Designing a small helical binder for ComFB

A protein surface that mixes oily and charged side chains poses two problems at once. A binder has to shield the nonpolar groups from water, while leaving each nearby charge either solvated or paired with a suitable partner. The largely helical site considered here, on the competence protein ComFB from Spongiibacter, is such a surface.

The target sequence was: MFLSEDVHNFMEALVEEEFSRRNLPSQYERSYLEDLFCLSLNALPAKYVRHALDMRMYMSPEERGELELQVRKAVENASEILRRDRRSENRDD

The starting design, an 89-residue minibinder, was: NELFERFKRYRGSEKLANVMEKYADKLEKFVAENFGDGSPESREKTREKLRDTLRFLFRQHGLPPDEEVIDEIVSEIMREVERELKEEQ

All structures and effects on binding were computed by a model, not measured. Each round made substitutions in the baseline, meaning the best design so far.

Round 1 combined F30Y in the binder's second helix with F56A in its third. F30 lay against target M57 and Y58, while F56 nestled among target F10, A13, A52, L53 and R56. Predicted binding was reduced. Tyrosine kept the contacts at position 30, but alanine reached only target R56. Although binder K49 gained hydrogen bonds to the target backbone, they apparently did not make up for the missing ring.

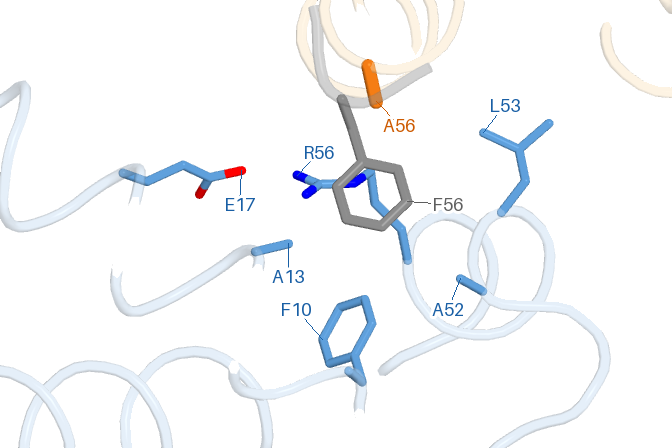
F56A near target F10, A13, A52, L53 and R56, with the old side chain gray, the new one orange and target residues blue. Dashes in these pictures mark polar contacts in a single prediction; a bond that most other predictions lack is treated as absent in the text.

Round 2 changed the second helix with Y23V, K26W and E33F. Y23 had rested on target L53, K26 had touched target M57 and formed a salt bridge with D54, and E33 had hydrogen-bonded to target Y58. The set was computed to be strongly unfavorable, and the model could not place the binder reliably. Losing the polar pairings may have contributed, but the substitutions were not tested separately.

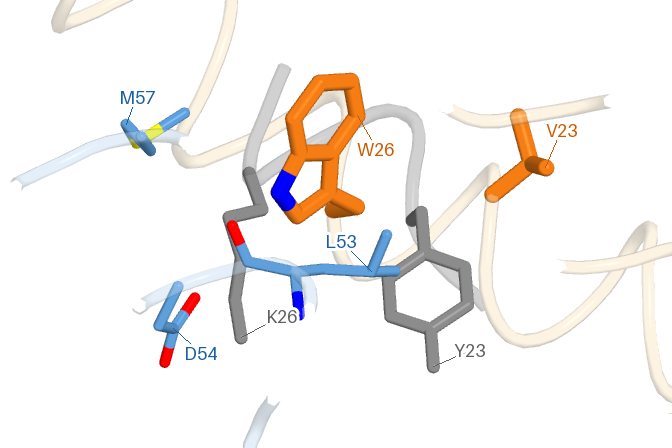
K26W and Y23V beside target L53, D54 and M57.

Round 3 paired T53S, at a third-helix threonine touching target L53 and M57, with F56Q, at the ring beside target F10 and A13. Computed binding went down sharply, leaving no dependable picture of the complex. Both substitutions remove nonpolar surface, which probably suited this oily patch poorly.

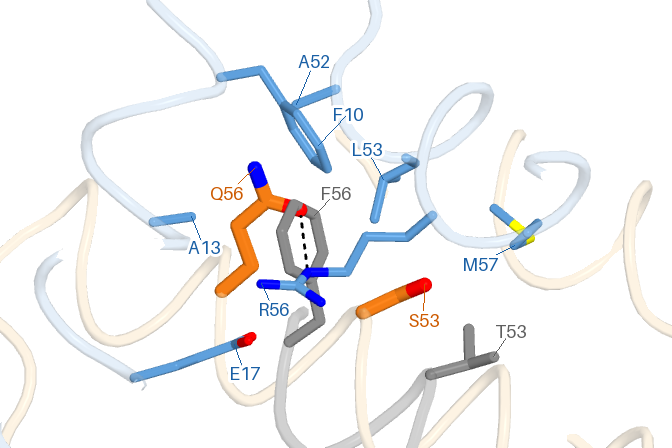
F56Q and T53S with target F10, A13, A52, L53, R56 and M57.

Round 4 introduced L16M, G36Q and Q60L. Binder L16, in the second helix, and G36, in a loop, had no lasting contact with the target, while Q60 in the third helix only grazed target A52. The modelled interaction got stronger, and all three substitutions entered the baseline. L60 now fitted against target H8 and A52, whereas M16 and Q36 stayed out of the interface. Closer packing by leucine is the simplest explanation, though indirect effects of the other two remain possible.

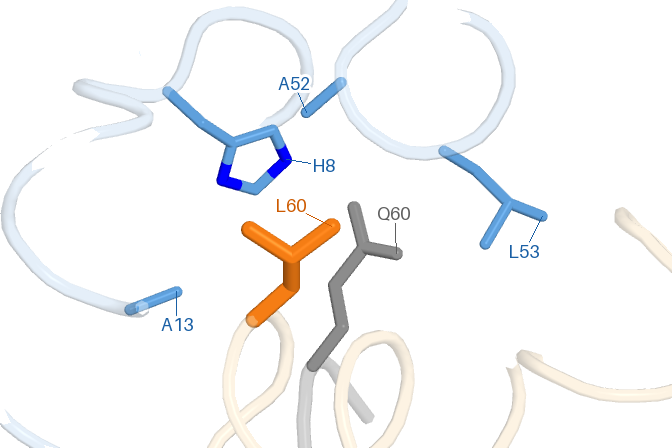
Q60L with target H8, A13, A52 and L53.

In round 5, L27Q and L57K replaced two binder leucines facing target L53, which L27 brushed and L57 pressed against. The pair was predicted to be highly deleterious, and the binding geometry became uncertain. Polar side chains are costly to bury, so these may have disturbed the interface or the packing between the binder's own helices.

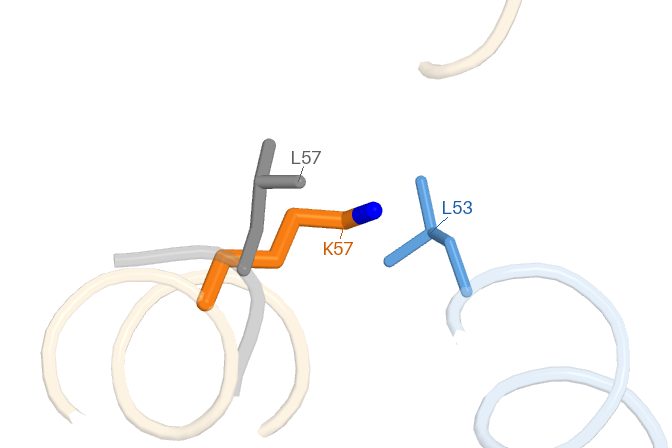
L57K near target L53, with the variant overlaid on the earlier design's pose.

Round 6 tried F56L and H61Y. F56 spanned the target patch around F10, A13 and A52, and binder H61 lightly touched target H8. Computed binding went down. Leucine retained target F10, L53 and R56 but lost A13 and A52, while tyrosine merely skimmed target E5, D6 and H8. This suggested that position 56 needed size and shape as well as hydrophobicity.

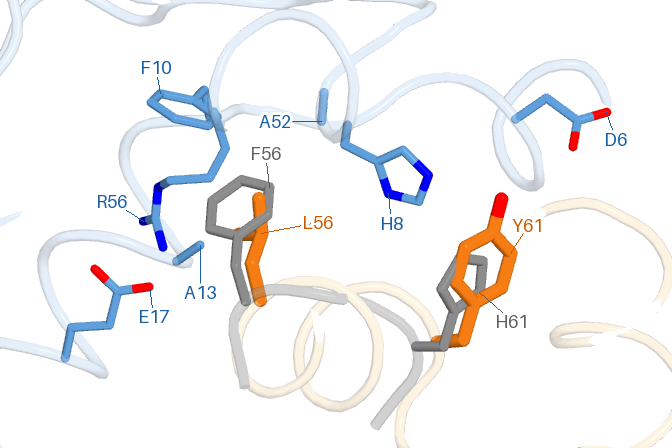
F56L and H61Y with target D6, H8, F10, A13, A52 and R56.

Round 7 made R59A and L60H in the third helix, where R59 lay along target E16 and E17, and L60 met target H8 and A52. The result was computed to be unfavorable. Histidine kept leucine's partners, but alanine had no steady hold on the target. The shorter side chain at 59 was a plausible cause, perhaps compounded by greater polarity at 60.

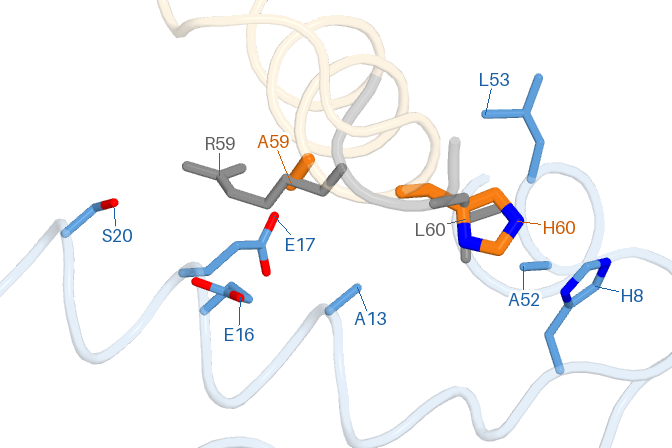
L60H and R59A with target H8, E16, E17 and A52.

Round 8 installed two isoleucines, T53I and R59I. The threonine had contacted target L53 and M57, and the arginine target E16 and E17. Predicted binding was improved, and both were carried forward. Binder I53 sat against target R56 and M57, while I59 kept the glutamates and added target A13. Charged residues have hydrocarbon stems, and covering these may have helped, even though binder D52 now lay near the like charge of target E17. Neither isoleucine could be credited alone.

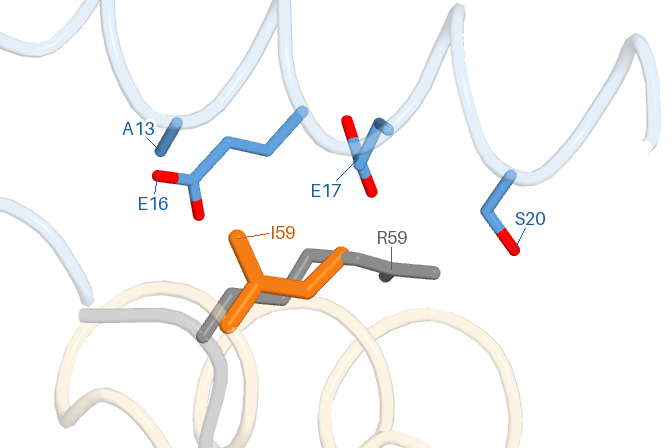
R59I beside target A13, E16, E17 and S20.

Round 9 applied I53V and L60D to that baseline, in which I53 touched target R56 and M57, and L60 touched target H8 and A52. The combination was predicted to be roughly neutral and was not kept. Valine met target L53 and M57, and aspartate shifted to target A13, which binder I59 no longer reached. Unless opposing effects cancelled, position 53 tolerated a smaller branched residue and position 60 did not strictly need a nonpolar one.

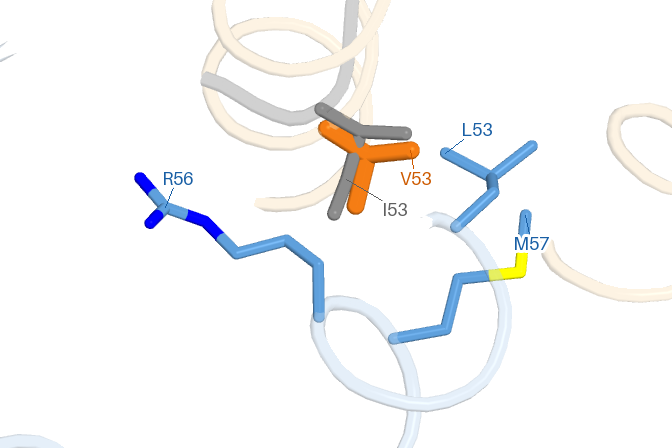
I53V with target L53, R56 and M57.

Round 10 brought together F7Y, L57D and I59M. Binder F7, in the first helix, had no regular target partner; L57 leaned on target L53, and I59 on target A13, E16 and E17. The modelled interaction got much weaker. D57 still lay against target L53, but M59 lost target A13 and binder F56 lost target L53. A carboxylate pressed against a leucine was the likeliest problem, consistent with the earlier round that put lysine there.

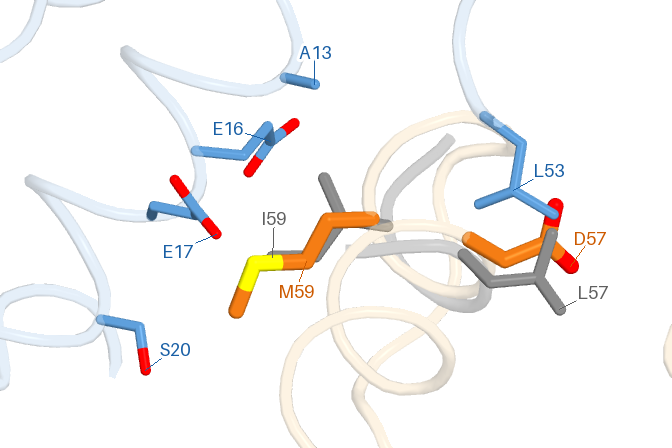
I59M and L57D with target A13, E16, E17 and L53.

Round 11 coupled E2D, outside the interface in the first helix, with F56M, at the ring contacting target F10, A13, A52, L53 and R56. Predicted binding was greatly reduced. Methionine let go of target A52 and L53, and D2 made no steady contact. A flexible chain was probably a poor replacement for a broad, rigid ring.

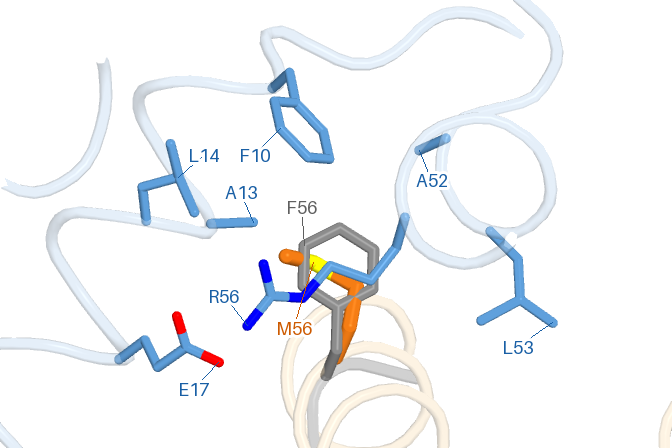
F56M among target F10, A13, A52, L53 and R56.

Round 12 comprised N1T, E33V and L57F. The binder's N1 had no stable target contact, E33 hydrogen-bonded to target Y58, and L57 rested on target L53. Together they were predicted to be deleterious. Valine gave up the hydrogen bond, and although F57 still touched target L53, neighboring binder F56 no longer did. Either the missing bond or crowding by the larger side chain could account for this.

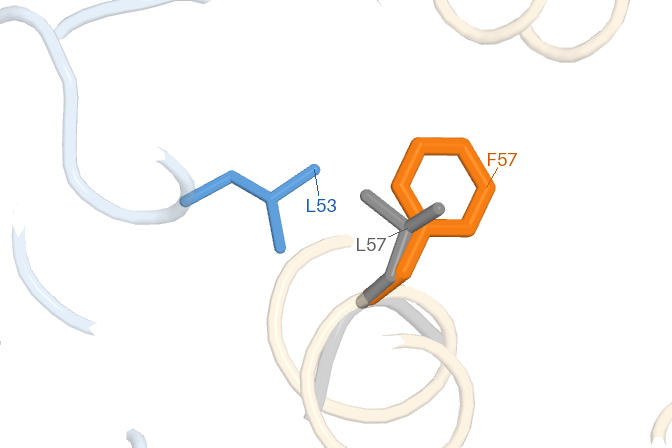
L57F next to target L53.

In round 13, E33R altered the partner of target Y58, and L60F the leucine beside target H8 and A52. The modelled interaction got weaker. Both new residues kept those partners, but binder K26, I53 and I59 lost packing against target D54, R56 and A13, respectively. The added bulk may have shifted how the binder sat.

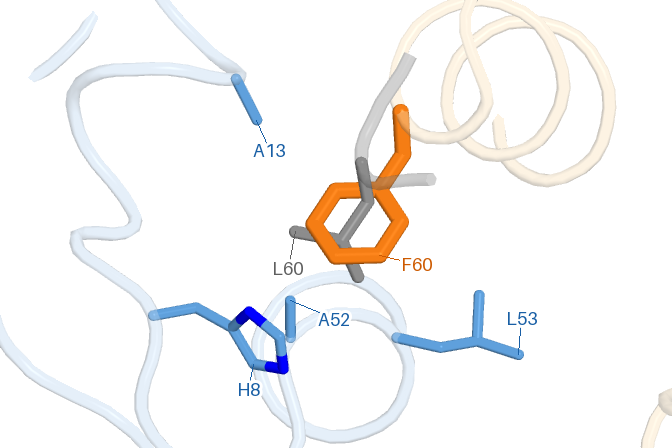
L60F with target H8, A13, A52 and L53.

Round 14 made R6K in the first helix and P65L in a loop. R6 had no persistent target contact, and P65 just brushed target S20. Computed binding went up, and the pair joined the baseline. K6 remained out of contact and L65 still only brushed S20, so the contacts did not explain the gain.

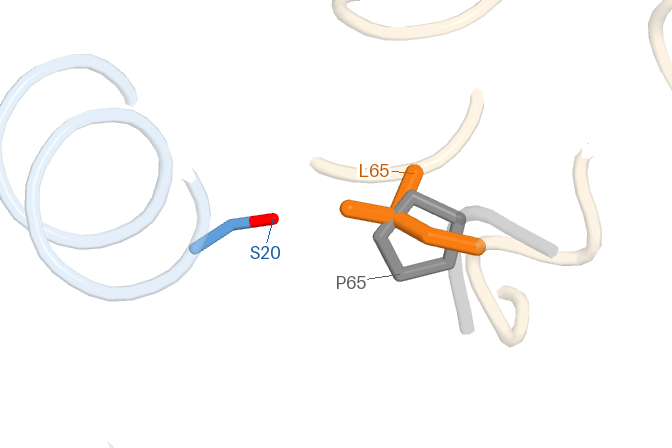
P65L near target S20.

Round 15 tested E21A in the second helix and G38P in a loop, at binder positions that did not steadily engage the target. Predicted binding was essentially unchanged, and the baseline stayed as it was. Neither new residue found a target partner.

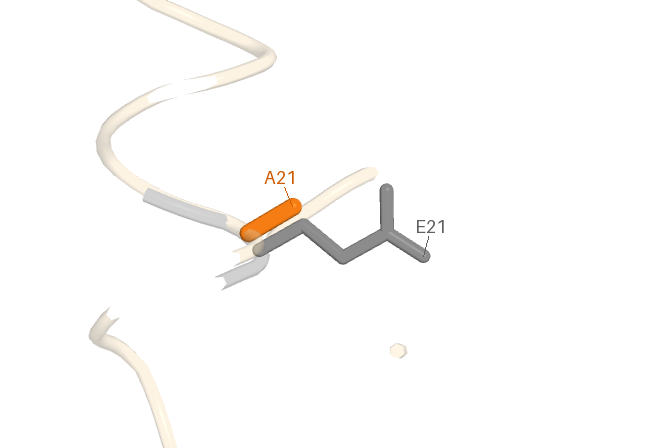
E21A, with no target residue close enough to be drawn.

Round 16 combined K22H and I53E. In this baseline, binder K22 formed a salt bridge with target D6, and I53 lay against target L53, R56 and M57. The pair was computed to be very unfavorable, with no trustworthy arrangement of the two proteins. Mostly neutral histidine would be a poor partner for aspartate, and glutamate would bring a charge against leucine and methionine. Either could have been responsible.

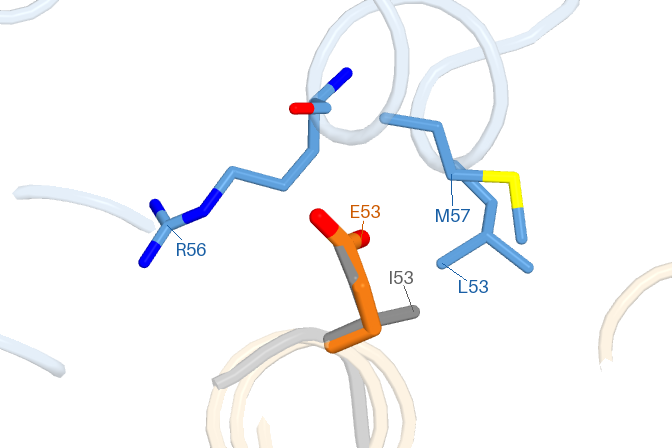
I53E with target L53, R56 and M57, the variant superimposed on the earlier design's pose.

Round 17 used K26Q, at the lysine paired with target D54, and F56G, at the ring lying on the patch around target F10. Computed binding went down steeply. Glutamine kept only target M57, and glycine scarcely reached target R56. The links to target D6 and Y58 also vanished, while binder K49 again found the target backbone. Removing the ring and the salt bridge together probably unsettled the wider interface, and glycine may also have loosened the helix.

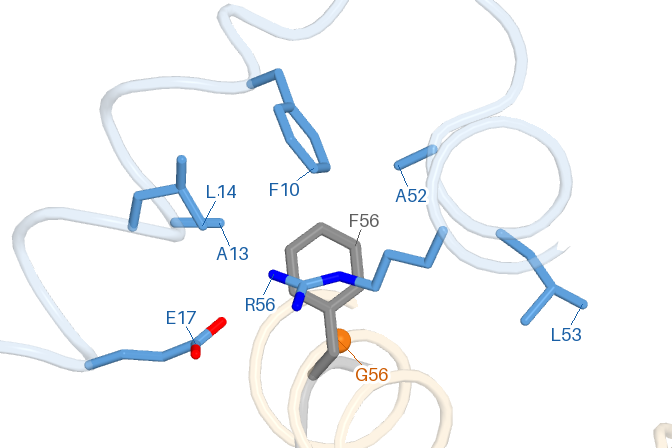
F56G with target F10, A13, A52, L53 and R56.

Round 18 placed F56A, I59P and L60F in the third helix. F56 had covered the patch around target F10 and L53, I59 had met target A13, E16 and E17, and L60 target H8 and A52. The modelled interaction got far weaker, and no reliable binding mode emerged. Proline tends to break helices, which likely added to the cost of losing the ring at 56.

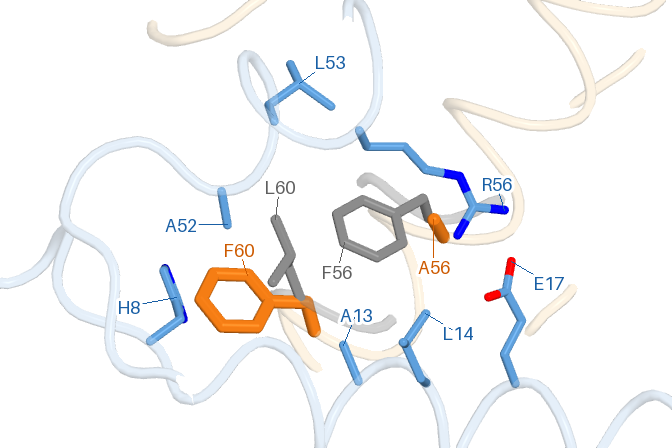
F56A and L60F with target H8, A13, A52, L53 and R56, the variant overlaid on the earlier design's pose.

The best design overall came from round 14 and carried R6K, L16M, G36Q, T53I, R59I, Q60L and P65L. Its predicted binding was greatly improved over the start, and its interface was modelled with confidence.

Its sequence was: NELFEKFKRYRGSEKMANVMEKYADKLEKFVAENFQDGSPESREKTREKLRDILRFLFILHGLPLDEEVIDEIVSEIMREVERELKEEQ

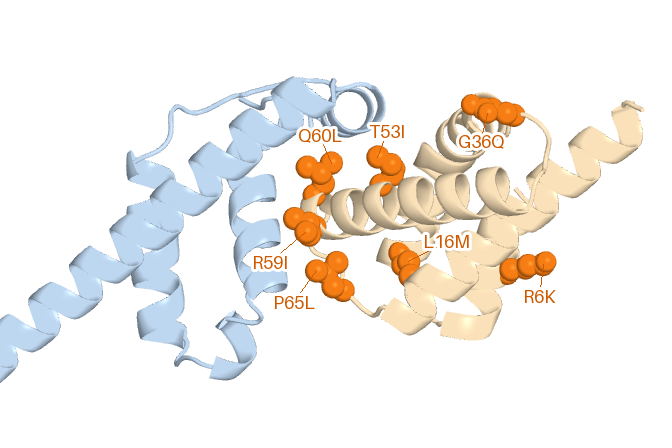
The whole final complex, with the target pale blue, the binder pale orange and side chains that differ from the start as orange spheres.

For this target, the predictions favored a nonpolar face on the binder's third helix, centered on a phenylalanine at 56 that covered target F10, A13, A52, L53 and R56. Every variant that replaced it fared worse, though each carried other substitutions too. Around it they favored branched aliphatic side chains: isoleucine, or perhaps valine, at 53 against target M57, leucine at 57 against target L53, and isoleucine at 59 across target A13, E16 and E17. Leucine at 60 suited target H8 and A52, although aspartate was tolerated in one pairing.

On the second helix, the predictions favored keeping aromatic Y23 against target L53 and F30 against target M57 and Y58, along with polar partners: binder K22 for target D6, K26 for target D54, and E33 for target Y58. Binder D52, in the third helix, added salt bridges to target R56 and R64. The changes to avoid, by these predictions, were removing the ring at 56, putting a charge at 53 or 57, adding aromatic bulk at 57 or 60, stripping away the polar pairings, and placing glycine or proline in the third helix's contact face.